# Substitutions in a nanobody against a SiaC family protein

The target was a SiaC family regulatory phosphoprotein domain-containing protein from Bacteroidota.

Target sequence: MENISIKSSPETPYFPEVNFDSSTGICEIAGESYMEETYKFYLPLTTWIKEYISTIKKSIELNIKLIYLNTSSTKCILDILETLKDYEDDGGQVRVVWYYDKEDPDMIDEVEDFEAESGIKIELHELV

Starting nanobody, numbered sequentially along the chain: QVQLQESGGGLVQPGGSLRLSCAASGSIFLILTMGWYRQAPGKQREQVATIALGGSPNYADSVKGRFTISRDNAKNTVYLQMNSLKPEDTAVYYCNADYLDLSDRSDNSWGQGTQVTVSS

In silico complex, binder last:
């Protein structure tokens, strides 16, 4: 399986930057996510994670550096977290880290909602 | 709009090899799935091979073990390495891509096709 690398630019600010690395299991989603074609953007990411789980079966670390999500992106992120929770329940090693802006208290509440709804532990780290 | 340009077709003897390329250009943010389809005279277009953004290929049974699909995401380019070619591989080969454009819209595009002829 190949790595996923998606760059963001000023021309496409509604798509986050993505780096999924199959050799390390380290996955990053960063920036803002408010595109309209949300499912088409996230489906390859969820598919990649499921393939990693079924084939490589090593540890996964998901680093989320999203500073804004629209409603449809929130659902897609939840789907990813639920996929990771299923892997953890099956004995997989999973770590989820959410980097937040200290001056954005609403994001902390959103992460707590993600944790409650998915059932997976999310580590909160301050975005420097 | 996105345009797809195929190349690498031609005339080859049975057992020979060809490598097709397809480059996507235009207002592209991200190419999702790319693939190759073919149509012989009097037949319906059929899928030959597809490749996902993460590199997962899918092949028609008739080409498994002989054809290899790959992609270069930095160049928005898909390749089809065709080995052990047979007369029944003779067709026009079309590139297809699902993509997200720079205006936050999804669409699907076809190339114009490239002729592959396998004959003595």
């Amino acid at each position: 399986m190949e790595n996923i690398s998606i760059k963001s630019s000023p021309e496409t600010p509604y798509f986050p930057e993505v780096n999924f690395d199959s050799s390390t299991g380290i996955c990053e989603i960063a920036g803002e996510s408010y595109m309209e074609e949300t499912y088409k953007f996230y489906l390859p990411l969820t598919t990649w994670i499921k393939e990693y789980i079924s084939t490589i079966k090593k540890s996964i670390e998901l680093n989320i550096k999203l500073i804004y999500l629209n409603t449809s992106s929130t659902k897609c992120i939840l789907d990813i977290l639920e996929t990771l929770k299923d892997y953890e329940d099956d004995g997989g090693q999973v770590r989820v880290v959410w980097y937040y802006d200290k001056e954005d208290p609403d994001m902390i509440d959103e992460v707590e909602d993600f944790e409650a709804e998915s059932g997976i532990k999310i580590e909160l780290h301050e975005l420097v | 709009q996105v345009q797809l340009q195929e190349s690498g077709g031609g005339l080859v003897q049975p057992g020979g090899s060809l490598r097709l390329s397809c480059a996507a250009s235009g207002s592209i943010f991200l190419i999702l799935t790319m693939g190759w389809y073919r149509q012989a005279p009097g037949k319906q277009r059929e899928q030959v091979a597809t490749i996902a953004l993460g590199g997962s290929p899918n092949y028609a049974d008739s080409v498994k073990g002989r054809f290899t699909i790959s992609r270069d995401n930095a160049k928005n380019t898909v390749y089809l390495q065709m080995n052990s070619l047979k007369p029944e591989d003779t067709a026009v080969y079309y590139c297809n891509a699902d993509y997200l454009d720079l205006s936050d819209r999804s669409d699907n595009s076809w190339g114009q096709g490239t002729q592959v002829t396998v004959s003595s």

All structures and binding effects described here were computed, not measured.

Step 1. Consider D104G, which was predicted to improve binding. In the binder's CDR3, D104 had rested against target Y14, M35 and E36 and hydrogen-bonded to the E36 backbone, placing two negative charges close together. Glycine gave up those interactions, while binder S103 gained a backbone hydrogen bond to target Y14. Relief of charge repulsion probably outweighed the lost packing, and D104G entered the parent sequence.

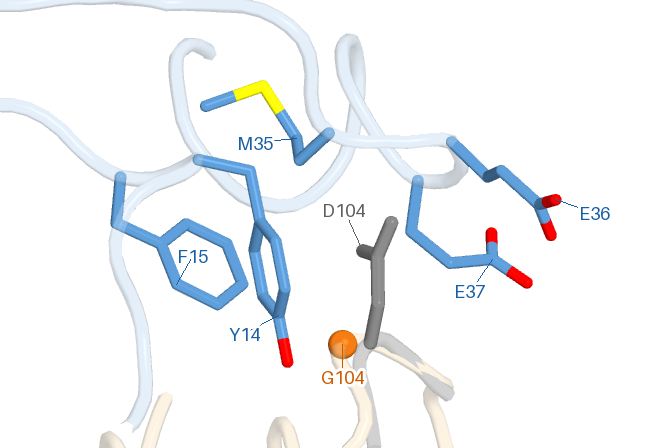
D104G, with the old side chain in gray, the new residue in orange, and target Y14, M35 and E36 among those in blue. In every panel, a dashed line is a polar contact in that particular model; the discussion ignores those that don't recur across predictions.

Step 2. Upon F29Y/L100I, the complex was predicted to form less readily. In CDR1, Y29 gained a hydrogen bond to the target K7 backbone but lost contact with F41. In CDR3, L100 had reached target F15, E37 and F41, whereas isoleucine kept only F15. Either loss of hydrophobic contact could have contributed, and the parent sequence was retained.

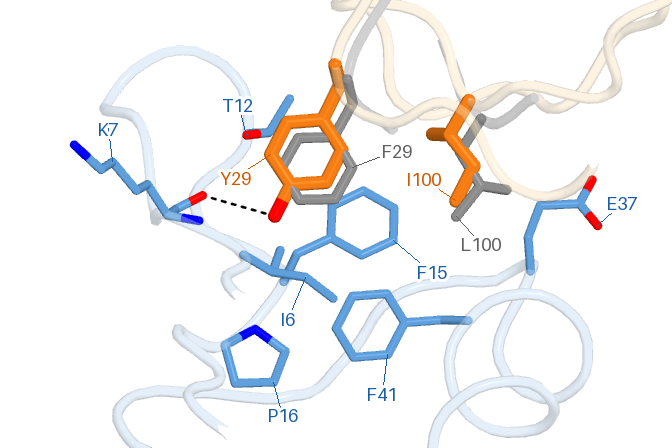
F29Y/L100I beside target K7, F15, E37 and F41.

Step 3. The binder was changed by L30M/S56R. What followed for predicted binding was impairment. In CDR1, M30 met target I6 and F41 as leucine had, and in CDR2, R56 only grazed target E51, like serine. These contacts did not explain the result, although binder L53 lost target I4 and binder S103 lost its bond to target Y14. Neither substitution was kept.

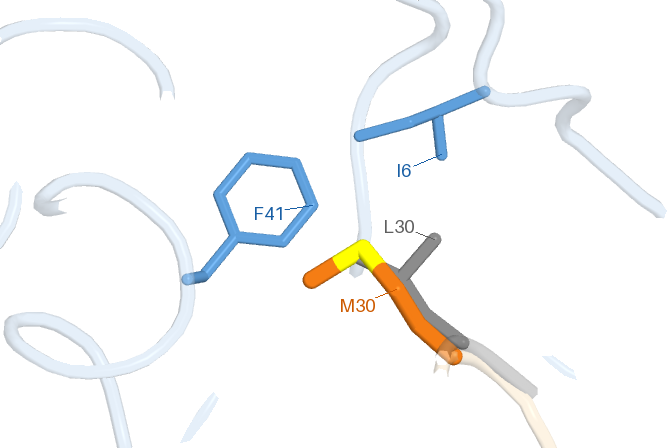
L30M beside target I6 and F41.

Step 4. Swapped into the parent sequence, G54Y/S106G greatly impaired modelled binding. In CDR2, G54 had made a backbone-to-backbone hydrogen bond with target E2; tyrosine instead lay against N3, I4 and W48. In CDR3, G106 forfeited serine's hydrogen bond to target E37 and most of its contact with E37 and K40. The added bulk apparently could not repay these losses, and the pair was discarded.

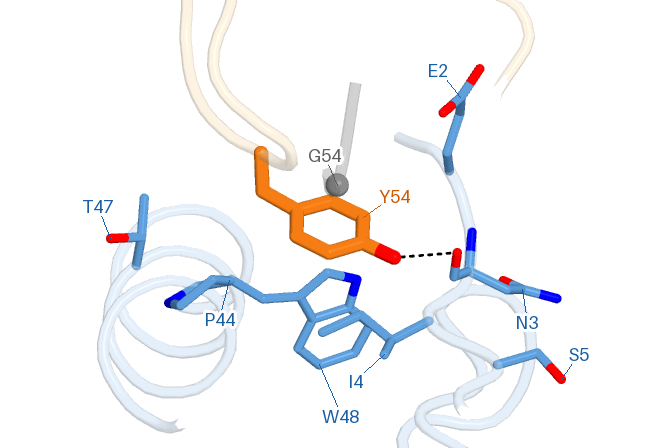
G54Y beside target E2, N3, I4 and W48.

Step 5. In comparison to the parent sequence, the binder carrying L100Y/S106K showed a loss of predicted affinity. Y100 retained target F15 and F41 and bonded to the backbone of E36 and E37. K106 lost serine's bond to target E37 and set a positive charge near K40, a plausible penalty. Binder L102 and S103 also lost their backbone bonds to target Y14. The parent sequence stood.

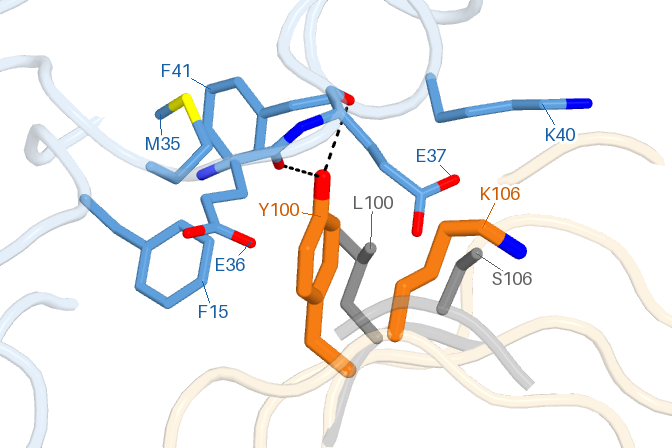
L100Y/S106K beside target F15, E36, E37, K40 and F41.

Step 6. Consider F29Y alone, which worsened computed binding. Tyrosine preserved the contacts with target I6, T12 and F15 but not with F41. Because the two residues differ by only a hydroxyl, the result suggested that this largely nonpolar site accommodated a polar group poorly. F29 stayed.

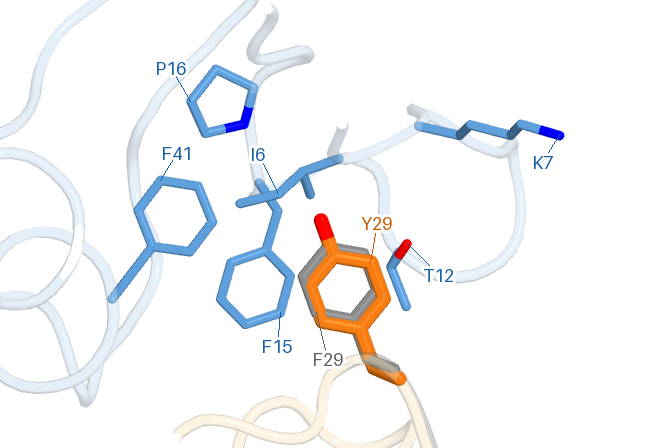
F29Y beside target I6, T12, F15 and F41.

Step 7. Upon F29Y/S103R, the complex was expected to form far less readily. Y29 again lost target F41, while bonding to the K7 backbone. In CDR3, R103 lost serine's backbone bond to target Y14. The decline exceeded that of F29Y alone, suggesting that arginine added a cost in this combination. Both were dropped.

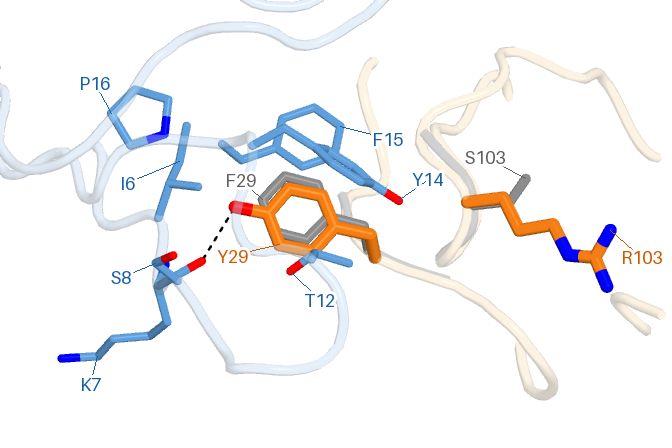
F29Y/S103R beside target K7, T12, Y14 and F15.

Step 8. The binder was changed by G55A/L100F, and the predicted consequence was enhanced binding. F100 kept leucine's contacts with target F15, E37 and F41 and added K40, while binder S106 gained hydrogen bonds to target E37 and K40. In CDR2, A55 merely brushed target E51, as glycine had brushed E2. A phenyl ring plausibly suited the two target phenylalanines, although binder F29 lost target F41 and neither substitution was tested alone. Both joined the parent sequence.

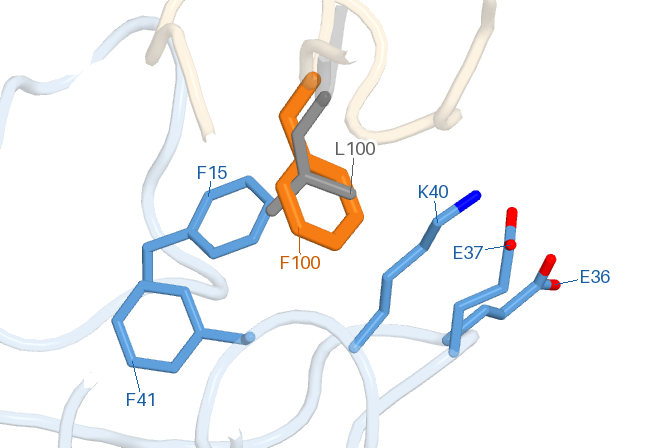
L100F beside target F15, E37, K40 and F41.

Step 9. Swapped into the parent sequence, F100W/S103Y sharply weakened predicted binding. W100 exchanged target E37 for M35 and a bond to the E36 backbone, while position 103 remained in marginal contact with target Y14. In CDR2, however, L53 lost target I4 and I6, and G54 lost its bond to target E2. The larger CDR3 side chains may have shifted the binder at that loop's expense. Neither was retained.

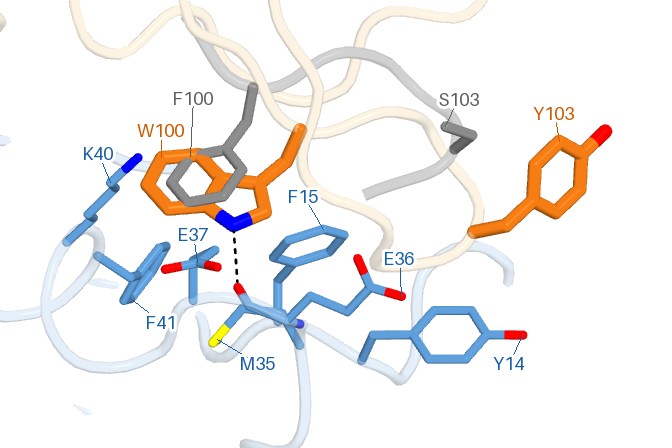
F100W/S103Y beside target Y14, F15, M35, E36 and F41.

Step 10. In comparison to the parent sequence, the binder carrying D98E/L102M showed essentially no change in predicted affinity. In CDR3, E98 formed a salt bridge with target K40, where aspartate had made no lasting contact. M102 settled against target E11 and T12 and made a backbone bond to Y14, residues that leucine had only skimmed. The added contacts left the neutral result unexplained, and the pair was not adopted.

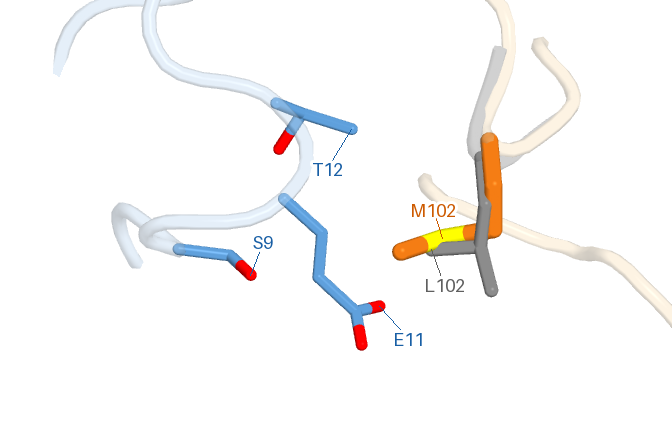
L102M beside target S9, E11 and T12.

Step 11. Consider L30I/L53S, which made modelled binding much worse. I30 kept target I6 but lost F41. L53 had covered target I4 and I6, whereas the small, polar serine scarcely reached the surface, and neighbouring G54 lost its bond to target E2. Poorer hydrophobic coverage was a likely cause, and both leucines stayed.

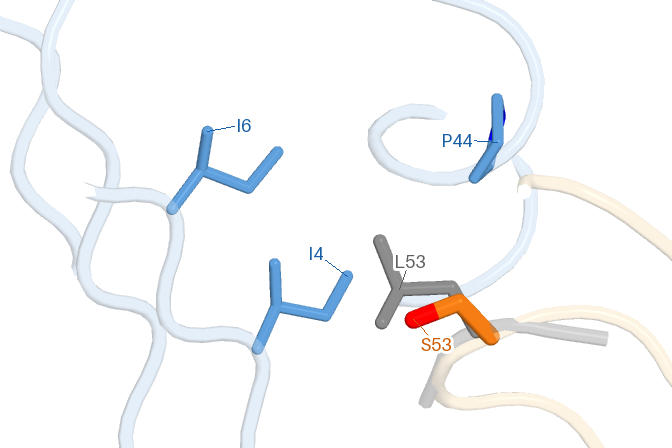
L53S beside target I4, I6 and P44.

Step 12. Upon S56G/L102M, the complex was predicted to form more readily. M102 repeated its contacts from step 10. G56 surrendered serine's hydrogen bonds to target E51, but binder L53 regained target P44, and framework R71 formed a salt bridge with target E2. Glycine may have let CDR2 seat more comfortably, although its contribution could not be separated from methionine's. Both entered the parent sequence.

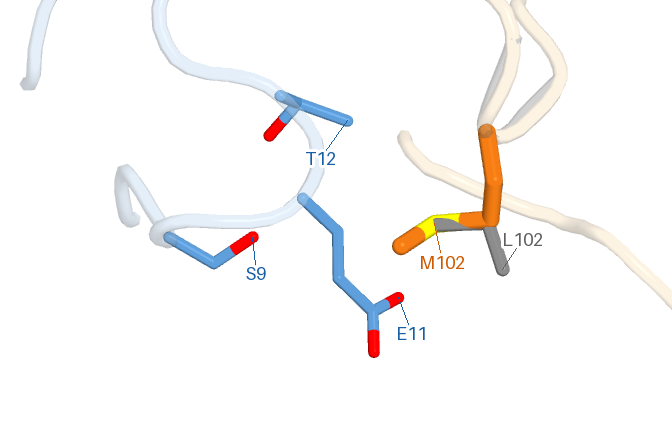
L102M with target S9, E11 and T12.

Step 13. The binder was changed by L32D. What followed for computed binding was severe impairment. In CDR1, leucine had leaned on target K40; aspartate hardly touched it and formed no salt bridge despite its opposite charge. Binder L53 lost target P44, and binder G54 and R71 lost their bonds to target E2. Position 32 probably depended on the lysine's hydrocarbon stem, and L32 was retained.

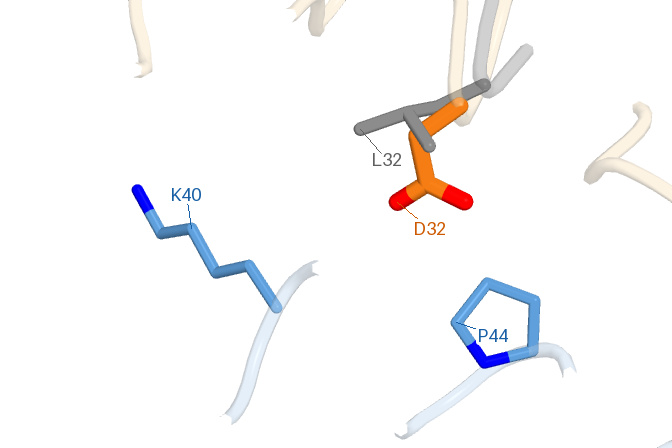
L32D beside target K40 and P44.

Step 14. Swapped into the parent sequence, G54Y/S106I greatly reduced predicted binding. Y54 lay against target E2 and I4, but glycine's backbone bond and the binder R71 salt bridge disappeared. I106 touched target E37 and K40 without serine's hydrogen bonds. As in step 4, packing seemed a poor replacement for polar bonds, though neither position could be blamed alone. The pair was discarded.

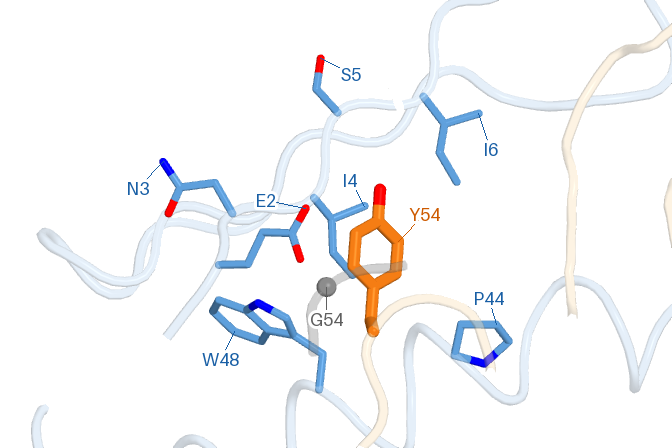
G54Y beside target E2, I4, P44 and W48.

Step 15. In comparison to the parent sequence, the binder carrying L32K/R105K showed a large loss of predicted affinity. K32 lost leucine's close contact with target K40, and binder L30, L53 and F100 lost target F41, P44 and E37, respectively. In CDR3, position 105 remained at the fringe of target E37. Together with step 13, this suggested that position 32 tolerated neither charge. The parent sequence was unchanged.

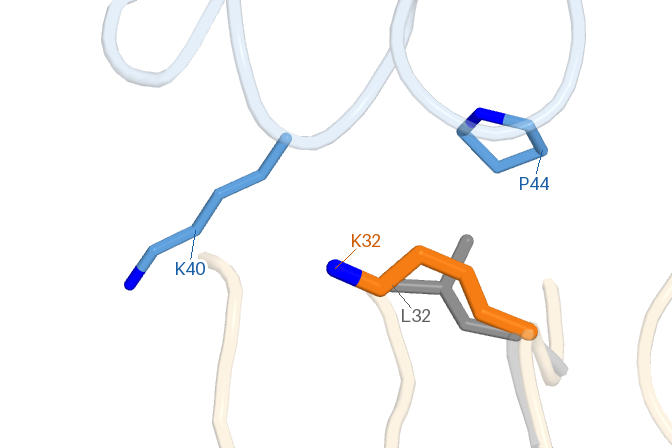
L32K beside target K40 and P44.

The best design came from step 12 and carried G55A/S56G/L100F/L102M/D104G. It was predicted to bind far better than the starting nanobody, with a confidently modelled interface.

Final sequence: QVQLQESGGGLVQPGGSLRLSCAASGSIFLILTMGWYRQAPGKQREQVATIALGAGPNYADSVKGRFTISRDNAKNTVYLQMNSLKPEDTAVYYCNADYFDMSGRSDNSWGQGTQVTVSS

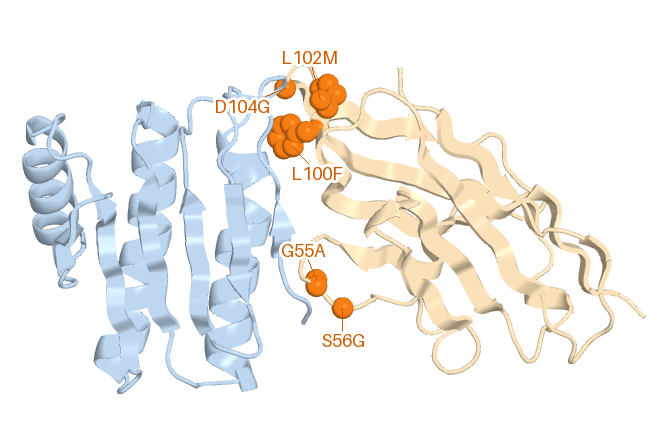
The final complex, with the target in pale blue, the binder in pale orange and the substituted side chains as orange spheres.

For this target, the predictions favored a hydrophobic centre: binder F29, L30 and F100 over the patch formed by target I6, F15 and F41, binder L53 on target I4, I6 and P44, and binder L32 along target K40. Binder M102 extended this surface to target E11 and T12. Around the centre, they favored polar links from binder G54 and R71 to target E2, from the backbone of binder M102 and S103 to target Y14, from binder S106 to target E37 and K40, and from binder D98 to target K40.

Small residues suited binder positions 54 to 56, 104 and 106. The predictions disfavored an acid at 104 near target E36, tyrosine at 29 and charge at 32. On the less direct evidence of paired substitutions, they also disfavored serine at 53, bulky residues at 54 or 103, replacement of S106, and isoleucine, tyrosine or tryptophan at 100.